Substitutions in an antibody Fv against a RadC-like JAB domain protein

The surface covered by the starting antibody had two parts: a largely hydrophobic patch of strands and an adjoining loop, and a more polar stretch near the N terminus. It belonged to a RadC-like JAB domain-containing protein from Sphingobium, of which this sequence may be a single domain.

Target: MRPQSPSWTKYLQCNEESPERAAIFFANHRAAIIDIWMIEGTKHSVSLPVKDIVQKSRHLRACQIMVIHTHPSGNPNPSPQDVTMTRLLAARLRQQRQRLTDHIILTHNRYFSFRSNRML

Starting Fv: VH: EVQLVESGGGLVQPGGSLRLSCAASGFTINSAFMHWVRQAPGQGLEWVAYIYPSSGIISYADSVKGRFTISADTSKNTAYLQMNSLRAEDTAVYYCARAAYLIRGSTIGAFFEYWGQGTLVTVSS VL: DIQMTQSPSSLSASVGDRVTITCRASQSINDWLAWYQQKPGKAPKLLIYSASTLQSGVPSRFSGSRSGTDFTLTISSLQPEDFATYYCQQGYVAYEQFTFGQGTKVEIK

In silico complex, binder last:
């Protein structure tokens, strides 16, 4: 059973030839999703635009943010850059009283949750 | 006030086509999850498809894949369901619905907050 | 595919009765279960979401609960306006489907 496989999985190709992709979910105080922002990276990385995410979250008056991104390589583990950007995003969202609820890395058959691994 | 008004239902022969419209008011559909749910006469509810227009996210039930196409025109604040290769089992009242998607931890759940009145599609010789 | 088994298919009850309707998911859906009421000739109306959260404007005689993959809708004291068909719906987005139970028709005895 896949604990997290959003309805948009058909848009995020996840095979050896796919680029890394990310979806950023912005939610209000009732945890209802009010916007989704899709980002495409390279075959080997996707760079989270932390400043832009924080600015958009403030404009939307979001309360909760969740990030899902793909590793076409099949390795569900976060890169050092993934860890650094996730920590920065979480810290900046906290400064404006918002919360990064989780960052999920998906592969074709595996996943990694920052929250479940106590990295948030 | 949120309102959803479906139109375009009618009588059509098997193999035919029909396009349903869902005109929304009280919100902009660009950042809304717009769904179609159908109900055959005397039967239960069956989810059909949804679209999230701003990101182009779309999904279909297996029963309609390849035959139905969901779309949206944000300038008209209207969602559409193009139904091709219609079959007798597609006979139903088709509801347009707006769903809420909630985040809890690492999971997302959805449920249908607002419903239109429905439009009847009858597929019969 | 995830199956939602709703029981009973129908029941007869009197005003004032406590009514219980059950929905079982074939696999885990977390708390992502909603309940709807549908009266003849009308669209469904959301009653409960996230298994136990009452939708705004819904009378407090309606309640929902979960035990594992078993979900229950309870009407503590049935009113005349509660004669309707009730549906459960799983909304665990990861399954890429939104499955309804087959419905429970509540009729006056």
């Amino acid at each position: 059973m896949r604990p997290q496989s959003p309805s948009w999985t058909k848009y995020l190709q996840c095979n050896e030839e796919s680029p890394e992709r990310a979806a950023i979910f912005f939610a209000n105080h009732r945890a209802a999703i009010i916007d989704i922002w899709m980002i495409e990276g390279t075959k080997h990385s996707v760079s989270l635009p932390v400043k832009d995410i924080v600015q958009k979250s403030r404009h939307l008056r979001a309360c909760q943010i969740m990030v899902i991104h793909t590793h076409p390589s099949g390795n569900p583990n976060p890169s050092p850059q993934d860890v650094t950007m996730t920590r920065l995003l979480a810290a900046r969202l906290r400064q404006q009283r918002q919360r990064l609820t989780d960052h999920i890395i998906l592969t074709h058959n595996r996943y990694f949750s920052f929250r479940s691994n106590r990295m948030l | 006030e949120v309102q959803l008004v479906e139109s375009g239902g009618g009588l059509v022969q098997p193999g035919g086509s029909l396009r349903l419209s869902c005109a929304a008011s009280g919100f902009t559909i660009n950042s809304a999850f717009m769904h179609w749910v159908r109900q055959a006469p005397g039967q239960g509810l069956e989810w059909v498809a949804y679209i999230y227009p701003s990101s182009g996210i779309i999904s279909y039930a297996d029963s309609v894949k390849g035959r139905f196409t969901i779309s949206a025109d944000t300038s008209k604040n209207t969602a559409y369901l193009q139904m091709n290769s219609l079959r007798a089992e597609d006979t139903a009242v088709y509801y347009c619905a707006r769903a809420a998607y909630l985040i809890r931890g690492s999971t997302i759940g959805a449920f249908f907050e607002y419903w239109g009145q429905g439009t009847l599609v009858t597929v019969s010789s | 595919d995830i199956q939602m088994t709703q029981s009973p298919s129908s029941l007869s009850a009197s005003v004032g009765d406590r009514v219980t309707i059950t929905c079982r998911a074939s696999q885990s859906i977390n708390d992502w279960l909603a309940w709807y009421q549908q009266k003849p000739g009308k669209a469904p109306k959301l009653l409960i979401y996230s298994a136990s959260t009452l939708q705004s404007g819904v009378p407090s005689r309606f309640s929902g609960s979960r035990s594992g993959t078993d979900f229950t809708l309870t009407i503590s004291s049935l009113q005349p306006e509660d004669f309707a068909t009730y549906y459960c719906q799983q909304g665990y987005v990861a399954y890429e489907q939104f499955t309804f139970g087959q419905g429970t028709k509540v009729e006056i005895k």

All structures were computed, and every gain, loss or preservation of binding was likewise a prediction, not a measurement. Antibody residues are marked HC (heavy chain) or LC (light chain) and numbered sequentially along each chain; unmarked residues are the target's.

Initially, HC F33 rested on I33 and I36, HC Y52 hydrogen-bonded to D35, and CDR-H3 lay across F25, A32, I33 and M66. CDR-L3 met the N-terminal stretch. Each step altered the best design so far, called the reference.

In the first step, HC Y50->T in CDR-H2, the predicted interaction with the target was greatly strengthened. Neither side chain made steady contact with the target, but the surroundings changed. HC S59 settled against Y11, the HC G105 backbone hydrogen-bonded to T101, and HC S106 exchanged packing on I104 for a hydrogen bond to D102. Removing the bulky ring may have let the neighboring loops seat better. This variant became the reference.

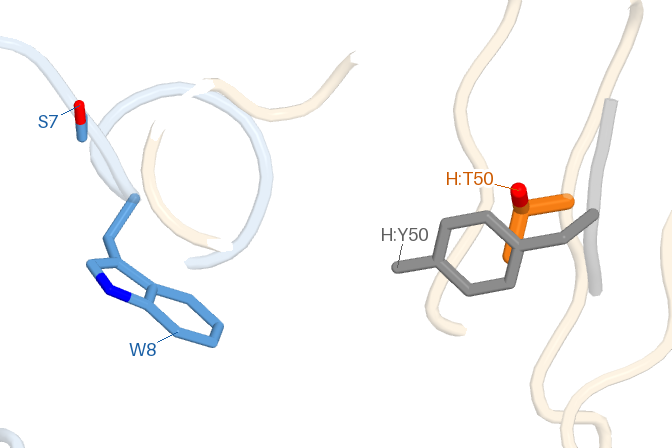
HC Y50->T near target S7 and W8, with the old side chain gray, the new one orange and target residues blue. These views use one predicted model apiece and draw its polar contacts as dashes; the discussion ignores those that don't recur across predictions.

With HC I103->L in CDR-H3, modelled binding improved. Leucine retained the contacts with A27, I33 and M66 and the backbone hydrogen bond to A31, while trading T101 for Q64. Since the two residues are isomers, the gain probably came from shape: leucine branches farther from the backbone, which may suit this hydrophobic patch. The substitution was carried forward.

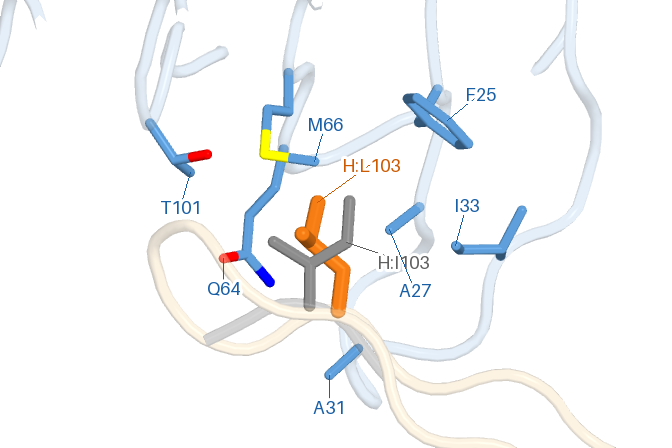
HC I103->L among target A27, A31, I33, Q64 and M66.

Predicted affinity after HC F33->N in CDR-H1 was sharply reduced. The phenyl ring had covered I33 and I36, and with asparagine the complex could no longer be modelled reliably. A small polar amide was presumably a poor partner for two isoleucines. Phenylalanine stayed.

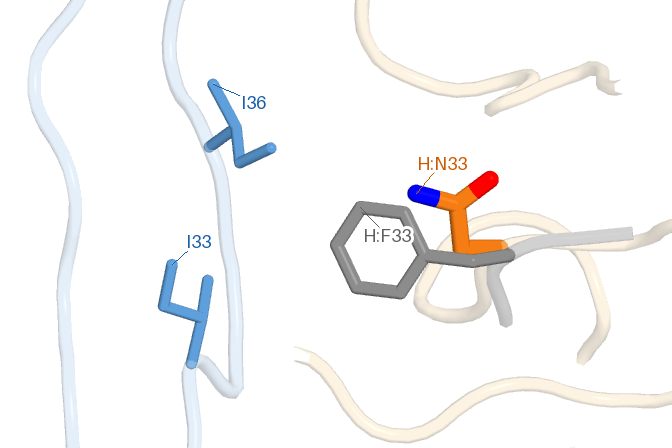
HC F33->N beside target I33 and I36.

Compared with the reference, LC A94->G in CDR-L3 was computed to bind about equally well. Alanine had packed against W8, whereas glycine only grazed residues from P6 to Y11. LC Y92 gained contact with Q4, and HC S59 left Y11. The methyl group appeared dispensable, but its removal offered no advantage and was not adopted.

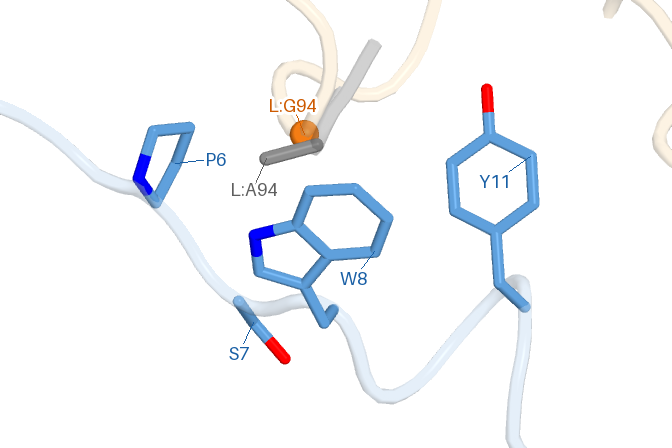
LC A94->G near target P6, S7, W8 and Y11.

In the LC E96->D variant, also in CDR-L3, the predicted interaction was weakened. Glutamate had lain against W8, K10 and Y11 and hydrogen-bonded to the backbone of T9, K10 and Y11, in a short helix. Aspartate kept only packing on K10, and the contacts of HC S59 with Y11 and HC S106 with D102 also disappeared. The charge was the same, so the shorter reach was a likely cause. The reference stood.

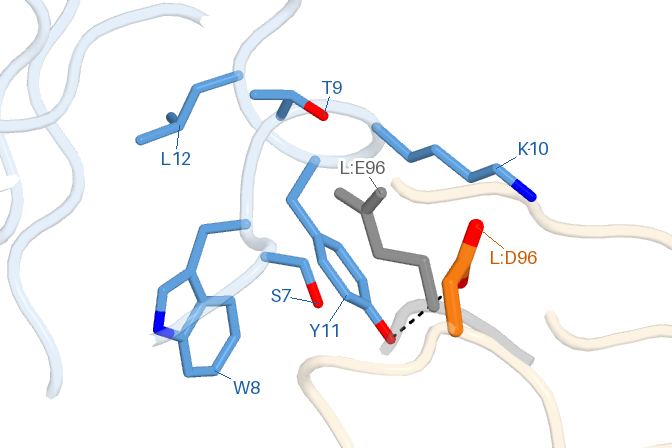
LC E96->D beside target W8, T9, K10 and Y11.

When LC A94->I and LC E96->M were combined, modelled binding was essentially unaffected. Isoleucine kept the contact with W8 and added L106, while methionine lost the glutamate's hydrogen bonds and merely brushed S7 and W8. Extra hydrophobic packing may have offset the polar loss, although the two effects could not be separated. Glutamate was evidently not indispensable in this pairing. Neither substitution was kept.

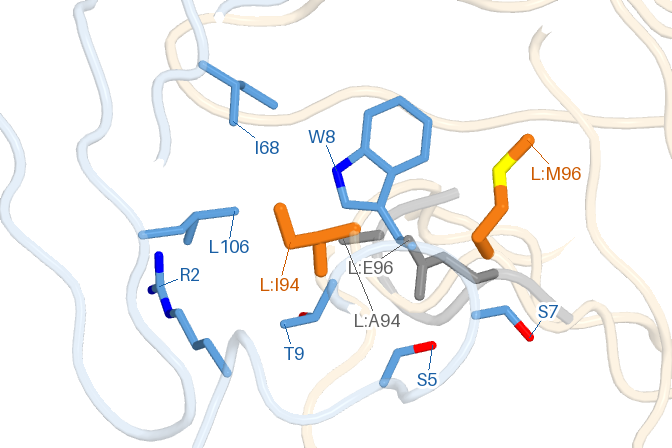
LC A94->I and LC E96->M near target S7, W8 and L106.

Expected affinity after LC A94->T alone fell steeply. Threonine lost the packing on W8 and scarcely reached S5, and HC S106 shifted from D102 back to I104. Size was an unlikely explanation, because glycine and, in its pair, isoleucine had both been tolerated. A hydroxyl may have been unwelcome beside W8, but the contacts did not fully explain so large a loss. Alanine remained.

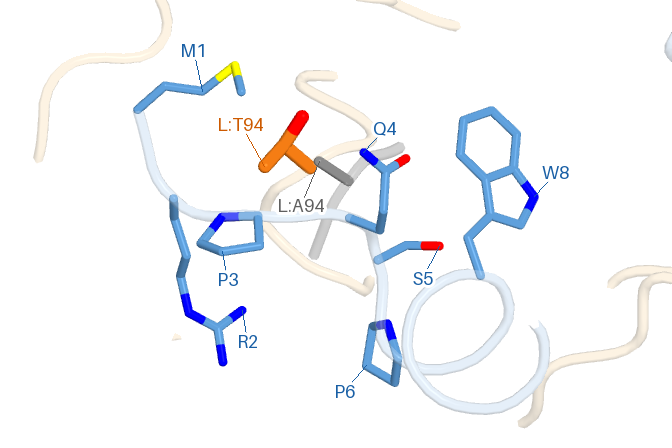
LC A94->T near target S5 and W8.

The pairing of HC Y101->D in CDR-H3 with LC Y95->W in CDR-L3 was predicted to be far worse than the reference, and was discarded. HC Y101 had packed on I33 and shared a backbone hydrogen bond with it, while LC Y95 had only skimmed Q4 and S7. No dependable binding arrangement emerged for the variant. Placing a charge against I33 was a plausible cause, though the larger tryptophan could also have interfered.

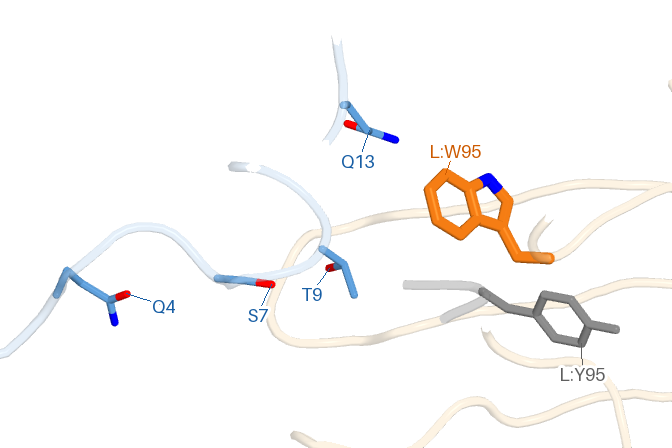
LC Y95->W near target Q4, S7, T9 and Q13.

In the variant carrying HC L103->G and LC V93->E, the computed interaction was severely weakened, and the antibody's placement was again uncertain. Glycine removed the CDR-H3 side chain that had contacted A27, I33, Q64 and M66, and glutamate put a charge where a CDR-L3 valine had rested on W8. Either loss of nonpolar packing could have been responsible. Both original residues were retained.

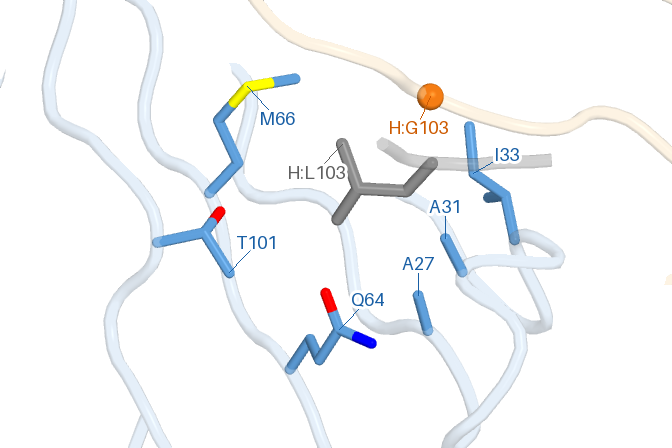
HC L103->G among target A27, A31, I33, Q64 and M66.

With LC E96->K, predicted binding suffered. Lysine still packed on K10 and Y11, but of the three backbone partners it kept only K10. LC V93 gained contact with Y11 as HC S59 lost it, and the hydrogen bond from HC S106 to D102 broke. A positive charge beside K10 probably suited this helix less well than glutamate did. The reference was unchanged.

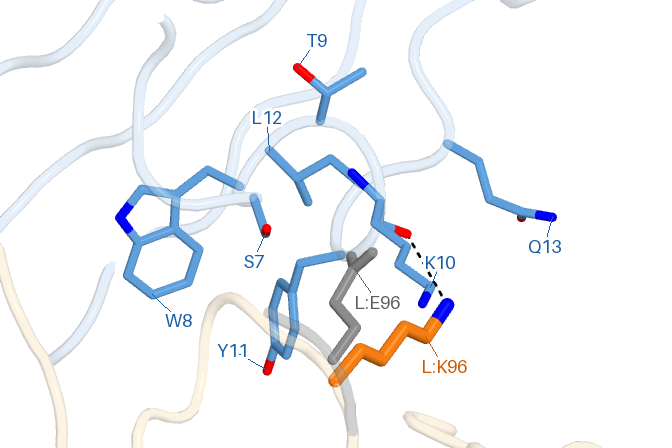
LC E96->K beside target W8, T9, K10 and Y11.

Modelled affinity after HC S55->N in CDR-H2 was about the same. Serine in the reference lay at the fringe of I36 and M38, whereas asparagine hydrogen-bonded to the I36 backbone; meanwhile HC S59 lost contact with Y11. An exposed hydrogen bond often gains little because it replaces one to water, which may have applied here. Serine was kept.

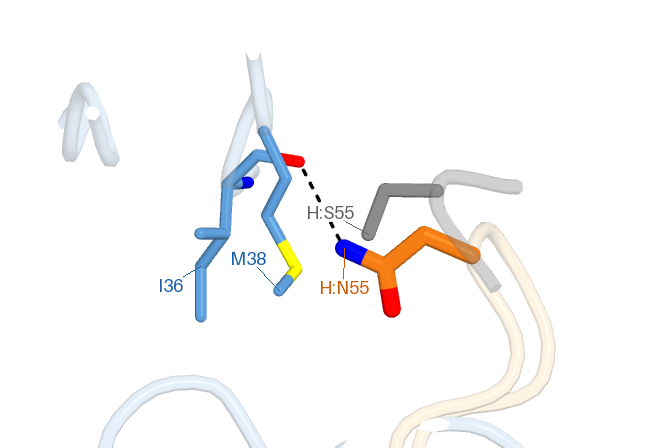
HC S55->N near target I36 and M38.

Relative to the reference, HC S59->D in CDR-H2 together with LC Y95->V was predicted to bind better. Serine had simply packed on Y11; aspartate added a hydrogen bond to it and a salt bridge with K10. Valine packed against S5 and T9, where tyrosine had made only glancing contacts nearby. HC I57 and HC Y101 reached W8, and the framework residue HC K65 no longer lay near the like-charged K10. In exchange, HC I57 left I36 and HC S106 moved from D102 to I104. Charge pairing and a closer fit may both have helped, but neither substitution was tested alone. The pair entered the reference.

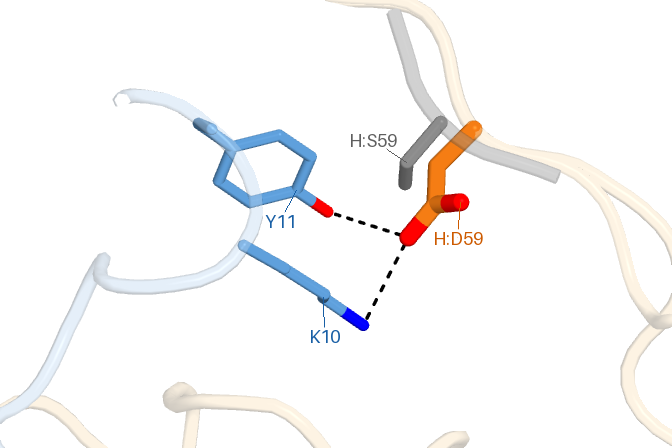
HC S59->D beside target K10 and Y11.

In the LC Q97->D variant of CDR-L3, the predicted interaction was preserved. Glutamine had hardly contacted K10, and aspartate formed a salt bridge with it, but the LC E96 backbone lost its hydrogen bond to the same residue. With HC D59 already paired to that lysine, a second acid perhaps had little to add. It was not carried forward.

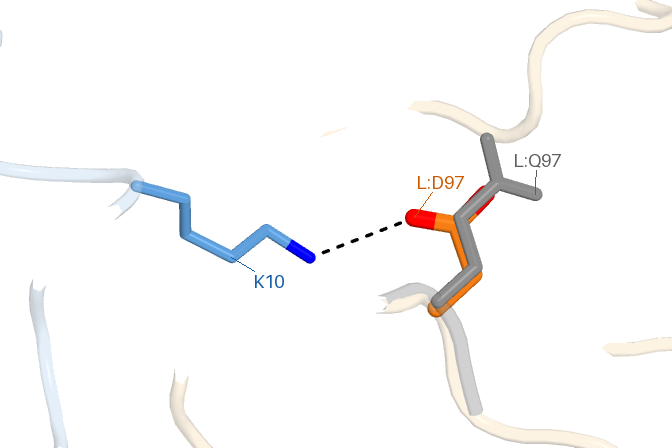
LC Q97->D beside target K10.

With LC I29->F in CDR-L1, computed binding showed no clear change. Isoleucine had been marginally in touch with Q4, and phenylalanine made no lasting contact. The hydrogen bond of LC N30 to Q4 and the packing of LC A94 on S5 were lost, suggesting that these peripheral contacts individually mattered little. Isoleucine stayed.

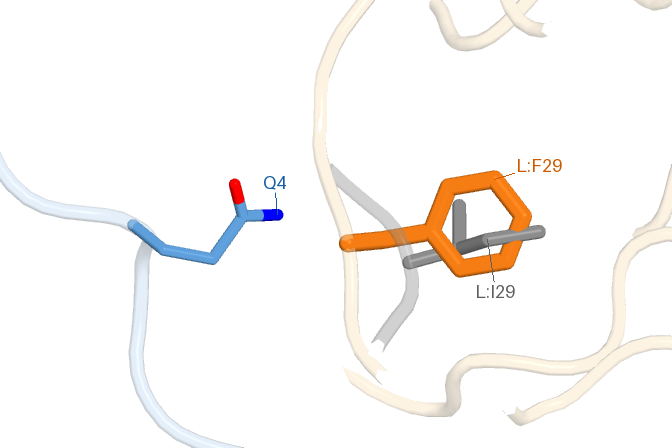
LC I29->F near target Q4.

The best design therefore carried HC Y50->T, HC S59->D, HC I103->L and LC Y95->V. It had a confidently modelled interface and was predicted to bind far better than the starting Fv.

Final Fv: VH: EVQLVESGGGLVQPGGSLRLSCAASGFTINSAFMHWVRQAPGQGLEWVATIYPSSGIIDYADSVKGRFTISADTSKNTAYLQMNSLRAEDTAVYYCARAAYLLRGSTIGAFFEYWGQGTLVTVSS VL: DIQMTQSPSSLSASVGDRVTITCRASQSINDWLAWYQQKPGKAPKLLIYSASTLQSGVPSRFSGSRSGTDFTLTISSLQPEDFATYYCQQGYVAVEQFTFGQGTKVEIK

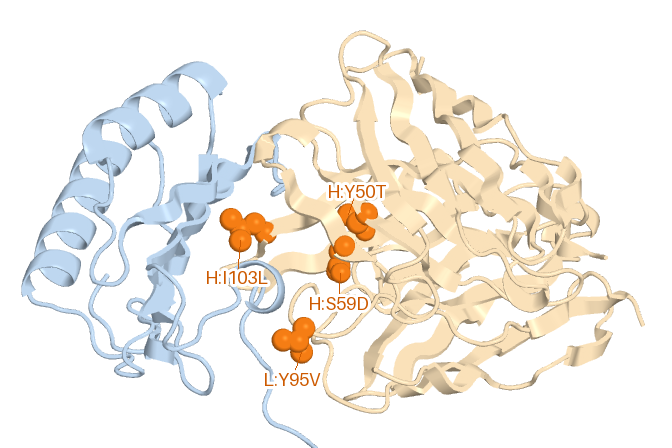
The final complex, with the target pale blue, the antibody pale orange and the side chains that differ from the start as orange spheres.

The predictions favored nonpolar cover for the target patch of F25, A27, I33, I36 and M66 and for W8. In the final model this came from aromatic rings at HC 33 and HC 101, leucine at HC 103, isoleucine at HC 108 and valine at LC 93. Backbone hydrogen bonds to A31 and I33, and the bond from HC Y52 to D35, accompanied the packing. Threonine was strongly preferred to tyrosine at HC 50. Around K10 and Y11, the models favored aspartate at HC 59 in combination with a compact valine at LC 95, and glutamate over aspartate or lysine at LC 96. They argued against asparagine at HC 33, threonine at LC 94, and paired substitutions that stripped hydrophobic side chains from the center of the interface. Extra polar contacts from HC 55 or LC 97 brought no predicted benefit.